Fitting an antibody to a putative pterin-4-alpha-carbinolamine dehydratase

The antibody covers a patch where helices, strands and loops meet on its target, a putative bacterial pterin-4-alpha-carbinolamine dehydratase. The surface mixes charged side chains with hydrophobic ones.

The target sequence is MEKLSVTEIETKLKTLDSWEYIDGAIETSLEFGNFKEAFATMTRIAFECELQGHHPDWSNVYKSLNIRLNTHDAGGVTEKDFKLAKAIENIVFGE

The starting antibody Fv is VH: QVQLVQSGAEVKKPGSSVKVSCKASGYDFGEVYISWVRQAPGQGLEYLGIILLQNGYTNYNEKFKGRVTITADKSTSTAYMELSSLRSEDTAVYYCARGKGTPKVRVQAKYVWGQGTMVTVSS VL: DVVMTQSPLSLPVTLGQPASISCRSSQSLVDSYGFTNLYWFQQRPGQSPRRLIYEVSKRDSGVPDRFSGSGSGTDFTLKISRVEAEDVGVYYCMQFTGFTQTFGQGTKLEIK

Backbone model:
């Protein structure tokens, strides 16, 4: 999987409302009303990560969740990162 | 990027109705809400109602109860606001606005307003 | 019904000076999920409104850091640390609790 150019990344980000390209990764920040909801959402995301075989660099502090996606083997952001980002948006905002 | 494009200006007689459309262009219409807000000339912003596009749930400002109807068509990414029994004081610019979120999560997502639709009610 | 009250309604400011706008709600804006549902919008002359702040203090993408929001419960403030010419317009607070939105009356910011 080849890394995307900055132009390709910026184009693809137009389809994702809450993500930004920062320091070689695409990143989003989510705020939940409480820790239980944050953790439950992380769990649903984790199952999707296993299904896709692709995993984020993410952190959770209480009810805040920060997610960074890139593809280490490619040295940057790839189509895998956008596929996972879209699935994350579906988990967080949809059903 | 998400843009909201509204239908064109309308001139209406008292007692009639108007239906304003609001079409989302860009990527994602689902998991969002569309609210409708109006602004009479020289006045502030006044909420009319909201629709949650995921399930069709609506809520209306009580001031407009019985006169406003908000609907949506997910297949065309378009929301509609209909205001009936028009009066001269309904003359205003009508805006749609799109936000993303649920009761349980907030995100730094783009909150987008349409360009506005002028509705003039005069005899 | 939630009532949102802004002050001042007219705010003349010298370029480069700070500005502060107050918004007060008739009841707490904290919901059962733990959010405080207070938002700030800017409407420049002749334009559609634009959201500046969501959830009391969180800036939307592209909003300059000279804009900051604060407050809790029923008492909220929007501050502009250094007013610039493009900041001219009307500023609205809004509550969004229980799927109902209520705007404040607006504060007209002008350069004197």
């Amino acid at each position: 999987m080849e890394k995307l150019s900055v132009t390709e990344i910026e184009t693809k980000l137009k389809t994702l409302d809450s993500w930004e390209y920062i320091d070689g990764a695409i990143e989003t920040s989510l705020e939940f009303g409480n820790f239980k909801e944050a953790f439950a959402t992380m769990t649903r995301i984790a199952f999707e990560c296993e299904l896709q075989g692709h995993h984020p660099d993410w952190s959770n502090v209480y009810k805040s969740l920060n997610i960074r996606l890139n593809t280490h083997d490619a040295g940057g952001v790839t189509e895998k990162d956008f596929k996972l980002a879209k699935a994350i948006e579906n988990i967080v905002f949809g059903e | 990027q998400v843009q909201l494009v509204q239908s064109g200006a309308e001139v209406k007689k008292p007692g009639s109705s108007v239906k304003v459309s609001c079409k989302a262009s860009g990527y994602d219409f689902g998991e969002v809400y569309i609210s409708w807000v109006r602004q009479a000339p020289g006045q502030g912003l006044e909420y009319l109602g909201i629709i949650l596009l995921q399930n069709g749930y609506t809520n209306y400002n009580e001031k407009f109860k019985g006169r406003v109807t908000i609907t949506a068509d997910k297949s065309t990414s378009t929301a509609y606001m209909e205001l009936s029994s028009l009066r001269s004081e309904d003359t205003a610019v009508y805006y749609c606005a799109r936000g993303k979120g649920t009761p349980k999560v907030r995100v730094q997502a783009k909150y987008v307003w349409g360009q506005g639709t002028m509705v003039t009610v005069s005899s | 019904d939630v009532v949102m009250t802004q002050s001042p309604l007219s705010l003349p400011v010298t370029l480069g000076q700070p500005a502060s706008i107050s918004c007060r709600s008739s009841q707490s804006l904290v919901d059962s999920y733990g959010f405080t549902n207070l938002y700030w919008f800017q409407q420049r002359p002749g334009q559609s409104p634009r959201r500046l702040i969501y959830e009391v203090s969180k800036r939307d993408s592209g909003v300059p850091d000279r804009f900051s929001g604060s407050g809790s419960g029923t008492d909220f403030t929007l501050k502009i640390s250094r007013v610039e010419a493009e900041d001219v317009g009307v500023y609205y607070c809004m509550q969004f609790t229980g799927f109902t939105q209520t705007f404040g009356q607006g504060t007209k910011l002008e350069i004197k």

Each round compares a variant with the running best. All structures and outcomes here come from computation, with nothing measured in a lab. Antibody residues are marked heavy or light, all others belong to the target, and numbering is sequential along each chain.

What does light p.Lys58Gln do in CDR-L2? It is expected to leave affinity about the same. The lysine rests against target Glu31, while the neutral glutamine finds no lasting partner. That contact appears dispensable, and the starting design remains the running best.

How does heavy p.Gly101Phe fare in CDR-H3? It is expected to help, and it is carried forward. The glycine only grazes target Phe93, and the new ring makes no steady target contact, but neighbouring heavy Thr102 now settles against Phe93. The benefit may be indirect, with the loss of a flexible glycine restricting the shapes the loop can take.

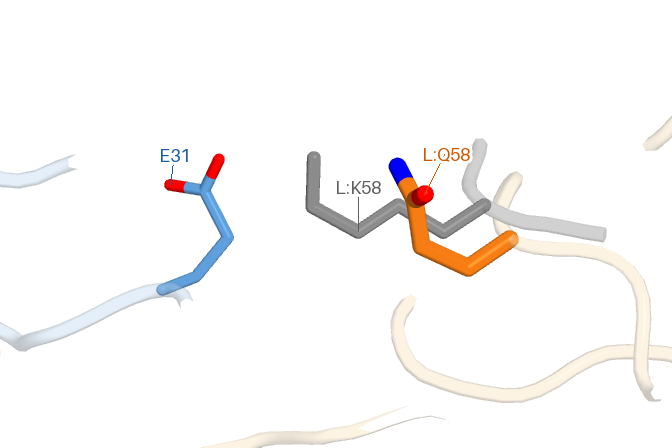
Light p.Lys58Gln from the first round near target Glu31, with the old side chain gray, the new one orange and the target residue blue. In every panel, a dashed line is a polar contact in that particular model; the text counts only contacts that most of the models share.



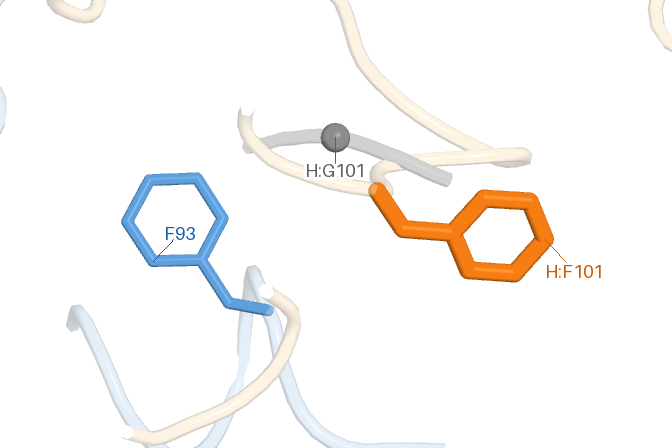
Heavy p.Gly101Phe with target Phe93.

What about heavy p.Arg106Thr, further along CDR-H3? This edit is expected to hurt badly. The arginine forms a backbone-to-backbone hydrogen bond with target Glu31, and with threonine the antibody cannot be placed reliably. Threonine has the same backbone groups, so the contact alone does not explain the loss.

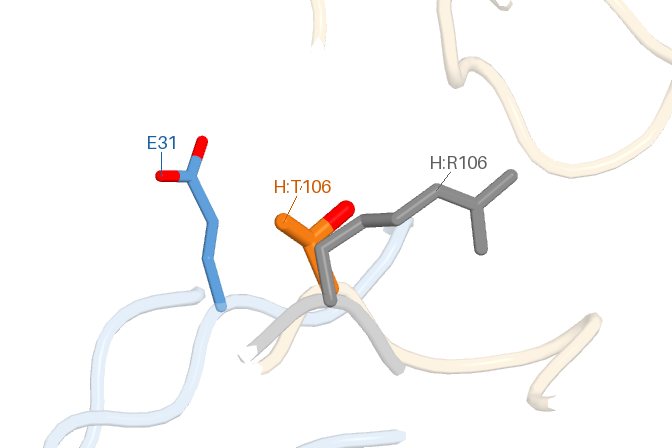
Heavy p.Arg106Thr beside target Glu31.

How does heavy p.Glu31Gly/p.Lys104His, spanning CDR-H1 and CDR-H3, compare? The pair is expected to enhance affinity greatly and becomes the running best. Heavy 31 only brushes the target before and after. At heavy 104, a loosely engaged lysine gives way to a histidine that lies against target Glu37 and bonds with Gly33, backbone to backbone.

The antibody also shifts. Heavy Gln108 gains a backbone hydrogen bond to Ser18, heavy Ala109 meets Asp17, and heavy Lys110 bonds to the backbone of Lys14, while heavy Val105 and heavy Val107 give up some packing. Removing a glutamate near target Glu95 may also ease repulsion, but neither edit can take the credit alone.

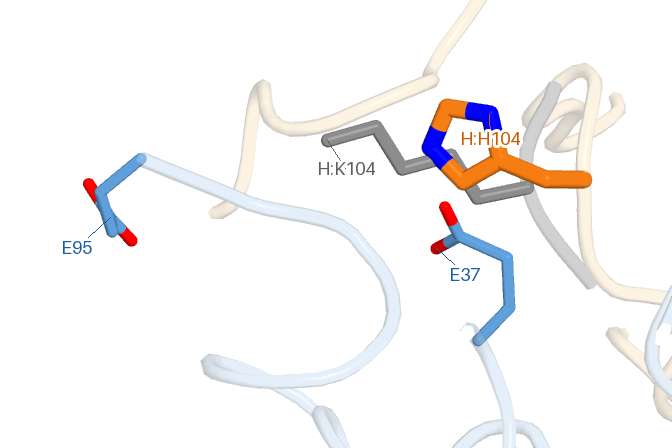
Heavy p.Lys104His with target Glu37 and Glu95.

What follows from heavy p.Lys100Thr/light p.Phe35Asn? A large drop in affinity is expected, and no dependable binding arrangement emerges. In the running best, heavy Lys100 of CDR-H3 forms a salt bridge with Asp17 and leans on Phe93, while light Phe35 of CDR-L1 covers target Glu31, Phe32 and Gly33. The small polar replacements offer neither the charge nor the broad ring, and either loss could be responsible.

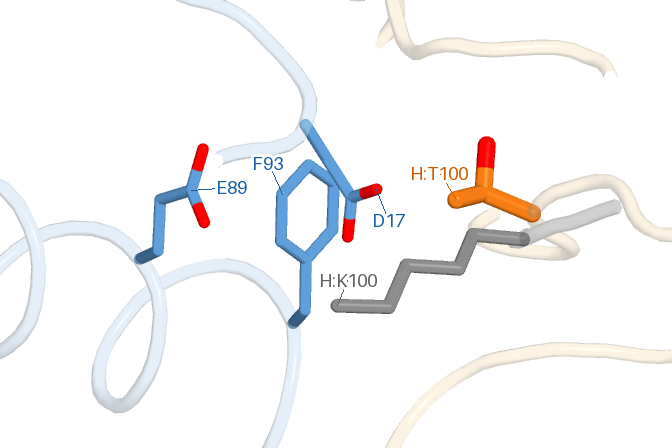
Heavy p.Lys100Thr among target Asp17, Glu89 and Phe93.

Does heavy p.His104Arg change the picture? It is expected to reduce affinity. Arginine might seem a natural partner for Glu37, yet it makes only glancing contact, as lysine did. The Gly33 backbone bond disappears, along with the contacts of heavy Gln108 with Ser18 and heavy Ala109 with Asp17. A long, positively charged side chain seems to sit poorly here.

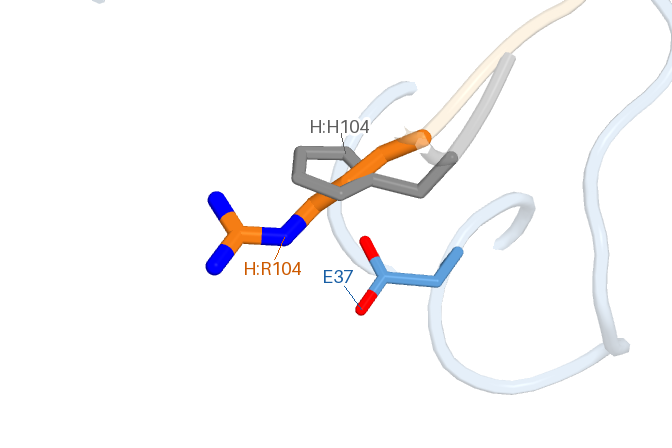
Heavy p.His104Arg beside target Glu37.

Back in CDR-H1, what comes of heavy p.Gly30Asn? Little change is expected, so the glycine stays. Asparagine fits against Phe93 and Gly94, which glycine scarcely reaches, but the closer contact brings no evident advantage.

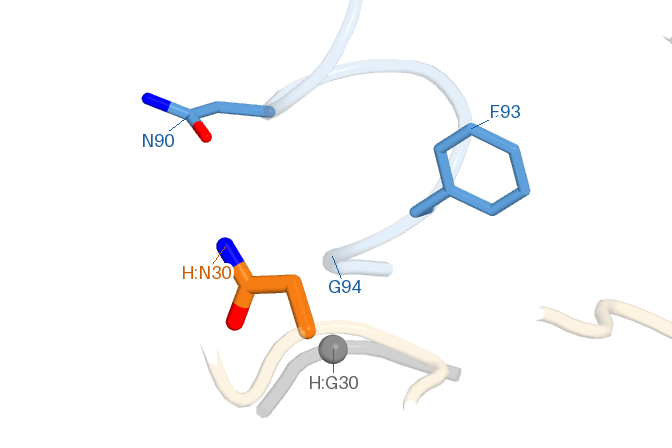
Heavy p.Gly30Asn with target Asn90, Phe93 and Gly94.

How does CDR-H3 respond to heavy p.Lys100Ile/p.Arg106Lys? Together they are expected to hurt severely. Isoleucine still lies against Asp17 and Phe93 but cannot form the salt bridge, while the new lysine keeps the backbone bond with Glu31. Heavy Lys110 gains a backbone bond with Asp17, but heavy positions 104, 108 and 109 lose contacts. The missing charge at heavy 100 is a plausible cause, though the second edit cannot be cleared.

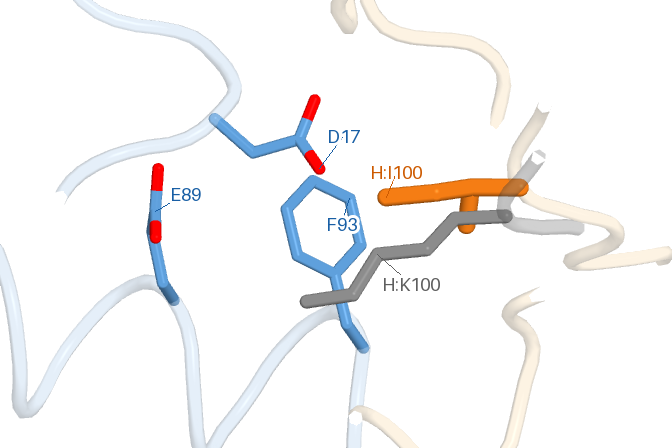
Heavy p.Lys100Ile among target Asp17, Glu89 and Phe93.

And heavy p.His104Met? Affinity is expected to hold roughly steady, and histidine is retained. Methionine preserves both the Gly33 backbone bond and the packing against Glu37, and heavy Val105 regains contact with Val92. The position apparently needs no ring, and the two largely uncharged residues sit more snugly than lysine or arginine.

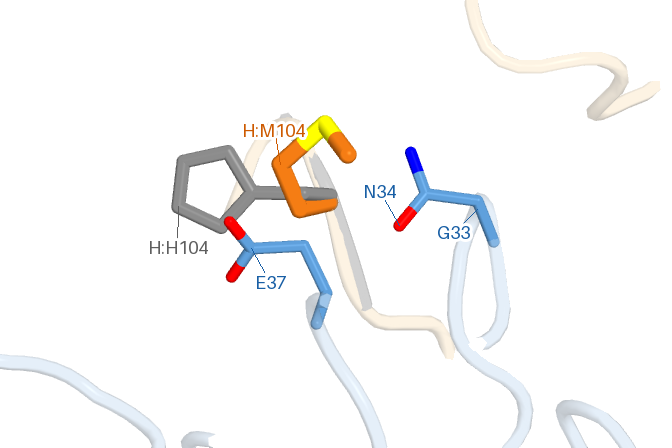
Heavy p.His104Met with target Gly33, Asn34 and Glu37.

What is the effect of heavy p.Thr102Asn in CDR-H3? It is expected to enhance affinity and joins the running best. Threonine rests on Phe93, whereas asparagine hydrogen-bonds to the backbone of Val92. Backbone carbonyls near the end of a helix often lack partners, and the amide of asparagine may have the reach to supply one.

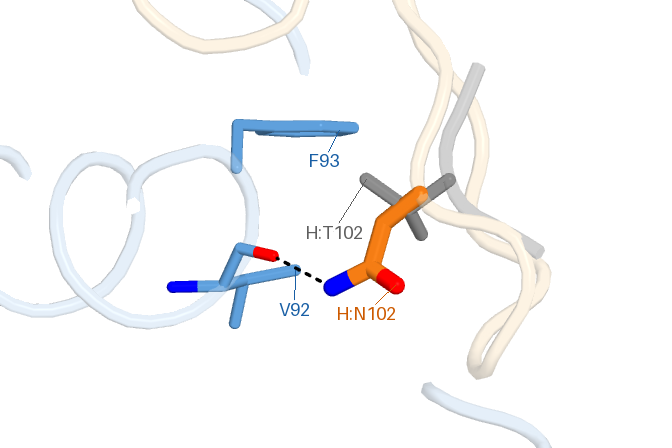
Heavy p.Thr102Asn beside target Val92 and Phe93.

Where does heavy p.Lys110Ile/light p.Phe35Asn lead? It is expected to reduce affinity sharply, leaving no trustworthy model of the complex. Heavy Lys110, late in CDR-H3, bonds to the backbones of Leu13, Lys14 and Leu16 and also engages Asp17. Its amino group probably caps the end of that helix, which isoleucine cannot do. The light-chain ring over Glu31 to Gly33 is removed too, so the blame cannot be divided.

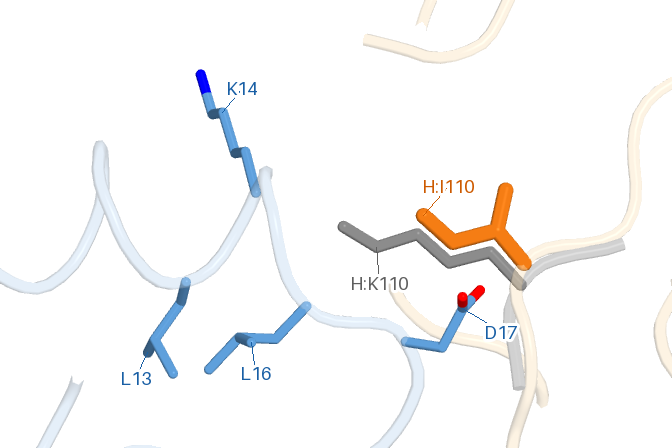
Heavy p.Lys110Ile with target Leu13, Lys14, Leu16 and Asp17.

What happens with heavy p.Val105Tyr/p.Ala109Tyr, both in CDR-H3? The two tyrosines are expected to hurt considerably. At heavy 105, valine sits on Leu30 and Phe32, while tyrosine leaves Leu30 and reaches Val92 and Phe93. At heavy 109, close packing on Asp17 becomes a faint touch.

New hydrogen bonds form with Glu20, but heavy Asn102 loses its bond to Val92, heavy Gly31 its backbone bond with Phe93, and heavy Asp28 its salt bridge with Lys86. The rings may be too bulky, and heavy Tyr105, now bonded to the Val92 backbone itself, may displace the asparagine.

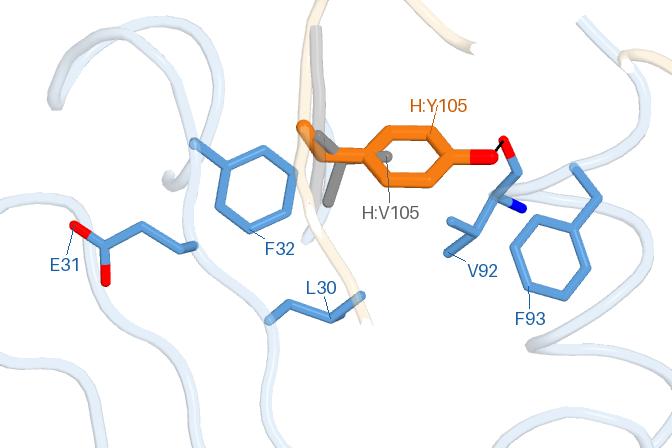
Heavy p.Val105Tyr among target Leu30, Phe32, Val92 and Phe93.

How does heavy p.Arg98Met/light p.Phe35Thr turn out? Much weaker binding is expected, and the antibody's placement becomes uncertain. Heavy Arg98, at the base of CDR-H3, makes a salt bridge with Asp17 that neutral methionine cannot reproduce. Threonine also offers Glu31, Phe32 and Gly33 much less surface than phenylalanine does. Either change could matter.

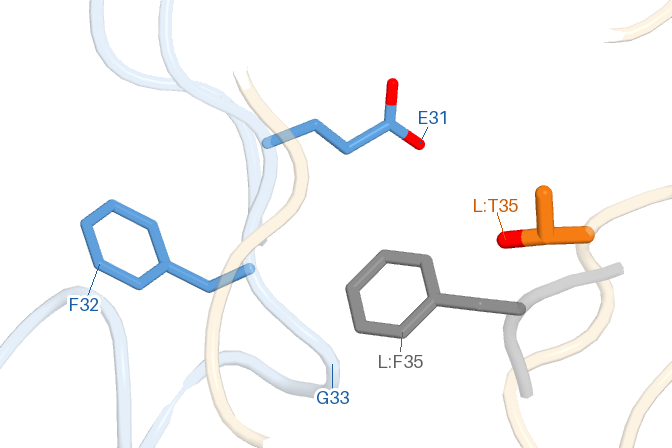
Light p.Phe35Thr beside target Glu31, Phe32 and Gly33.

What of heavy p.Gly30Tyr/p.Val105Asp? This combination is expected to hurt greatly, and it yields no convincing complex. Aspartate puts a charge where valine meets the hydrophobic Leu30 and Phe32, which is likely to be costly. Tyrosine might also crowd heavy 30, where glycine just skims Phe93, although asparagine was tolerated there.

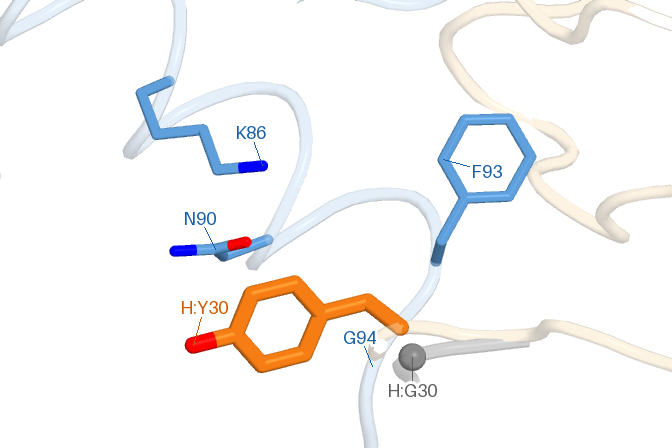
Heavy p.Gly30Tyr, laid onto the earlier design's pose, with target Lys86, Asn90, Phe93 and Gly94.

What does heavy p.Lys100Arg/p.Gln108Tyr bring to CDR-H3? It is expected to help, and both edits are kept. Lysine pairs with Asp17 alone, whereas arginine forms salt bridges with Asp17, Glu89 and Glu95 while staying against Phe93. Its broad, charged tip seems well suited to this acidic cluster. Tyrosine maintains the backbone bond to Ser18, and heavy Gln1 in the framework gains one with Lys14. The arginine offers the more obvious explanation, but it is not tested alone.

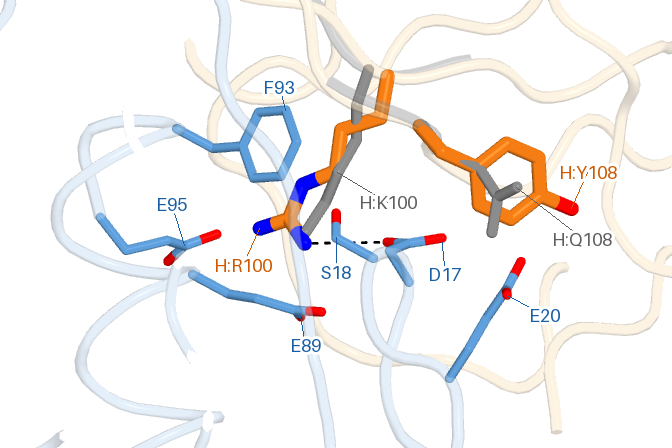
Heavy p.Lys100Arg/p.Gln108Tyr with target Asp17, Ser18, Glu20, Glu89, Phe93 and Glu95.

How does the design take heavy p.Phe29His/p.Asn102Asp? The pair is expected to reduce affinity steeply. Heavy 29 in CDR-H1 loses its backbone bond to Glu95, and heavy 102 loses its bond to Val92, which fits aspartate's inability to donate a side-chain hydrogen bond. Heavy Val105 picks up Val92 and heavy Asp28 is no longer close to the like-charged Asp17, but these changes evidently do not compensate.

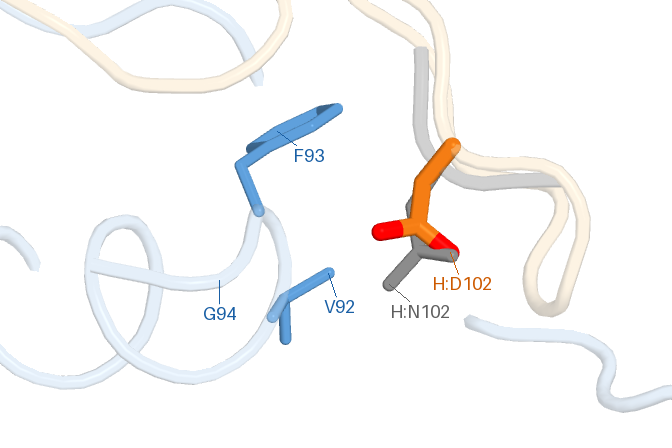
Heavy p.Asn102Asp near target Val92, Phe93 and Gly94.

What results from heavy p.Gly31Ser/light p.Phe35Met? These edits are expected to hurt substantially. Serine presses against Phe93 and bonds to its backbone, where glycine hardly reaches, but methionine fails to keep the ring's hold on Glu31 and Phe32. Heavy Gln1 also loses its bond with Lys14, while heavy Arg100 and heavy Ala109 add some packing. The lost ring is the likelier cause, though serine may contribute.

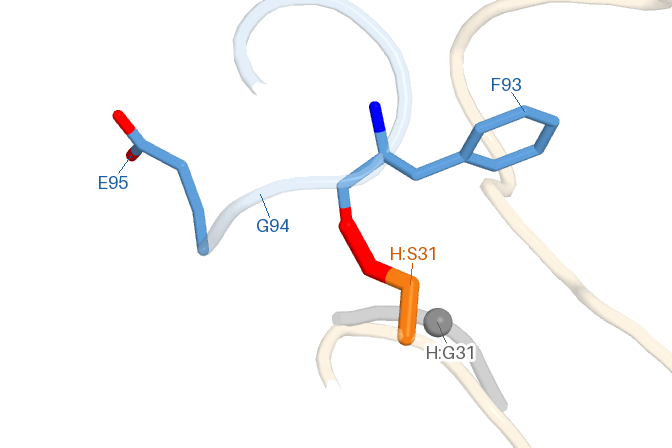
Heavy p.Gly31Ser with target Phe93, Gly94 and Glu95.

Where does heavy p.Val107Ile/p.Ala109Ser leave things? It is expected to make little difference and is not adopted. Isoleucine extends this part of CDR-H3 from Leu30 and Phe93 onto Ser18 and Val92 as well, and serine meets Asp17 as alanine does. Modest growth at these positions seems to be tolerated without reward.

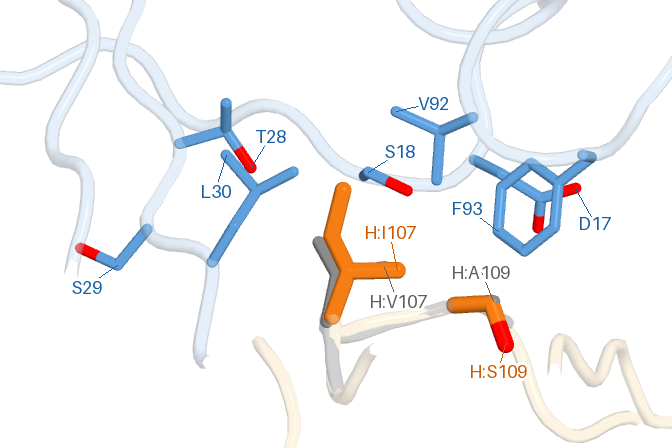
Heavy p.Val107Ile/p.Ala109Ser with target Asp17, Ser18, Leu30, Val92 and Phe93.

The best design overall carries heavy p.Glu31Gly/p.Lys100Arg/p.Gly101Phe/p.Thr102Asn/p.Lys104His/p.Gln108Tyr with the light chain unchanged. Its interface is modelled with confidence, and it is expected to bind far better than the start.

Its sequence is VH: QVQLVQSGAEVKKPGSSVKVSCKASGYDFGGVYISWVRQAPGQGLEYLGIILLQNGYTNYNEKFKGRVTITADKSTSTAYMELSSLRSEDTAVYYCARGRFNPHVRVYAKYVWGQGTMVTVSS VL: DVVMTQSPLSLPVTLGQPASISCRSSQSLVDSYGFTNLYWFQQRPGQSPRRLIYEVSKRDSGVPDRFSGSGSGTDFTLKISRVEAEDVGVYYCMQFTGFTQTFGQGTKLEIK

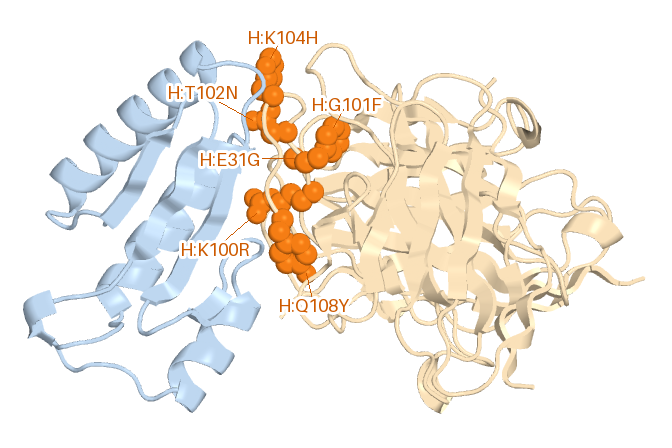
The whole final complex, with the target pale blue, the antibody pale orange and side chains that differ from the start as orange spheres.

For this target, the predictions favor an interface carried mainly by CDR-H3, with positive charge in specific places: arginine at heavy 98 for Asp17, arginine at heavy 100 for Asp17, Glu89 and Glu95, and lysine at heavy 110 for the backbone around Lys14. They favor compact hydrophobic residues at heavy 105 and 107 over Leu30, Phe32 and Phe93, a small residue at heavy 109, and an aromatic ring at light 35, although that ring is only ever replaced alongside another edit.

The target's backbone offers further holds. The models prefer asparagine at heavy 102 for Val92, histidine or methionine at heavy 104 beside Gly33, and arginine left in place at heavy 106 beside Glu31, with phenylalanine at heavy 101 perhaps shaping the loop. Single edits warn against arginine at heavy 104 and threonine at heavy 106. Paired edits suggest, less directly, avoiding the loss of charge at heavy 98, 100 or 110, acidic residues at heavy 102 or 105, and bulky rings at heavy 105 and 109.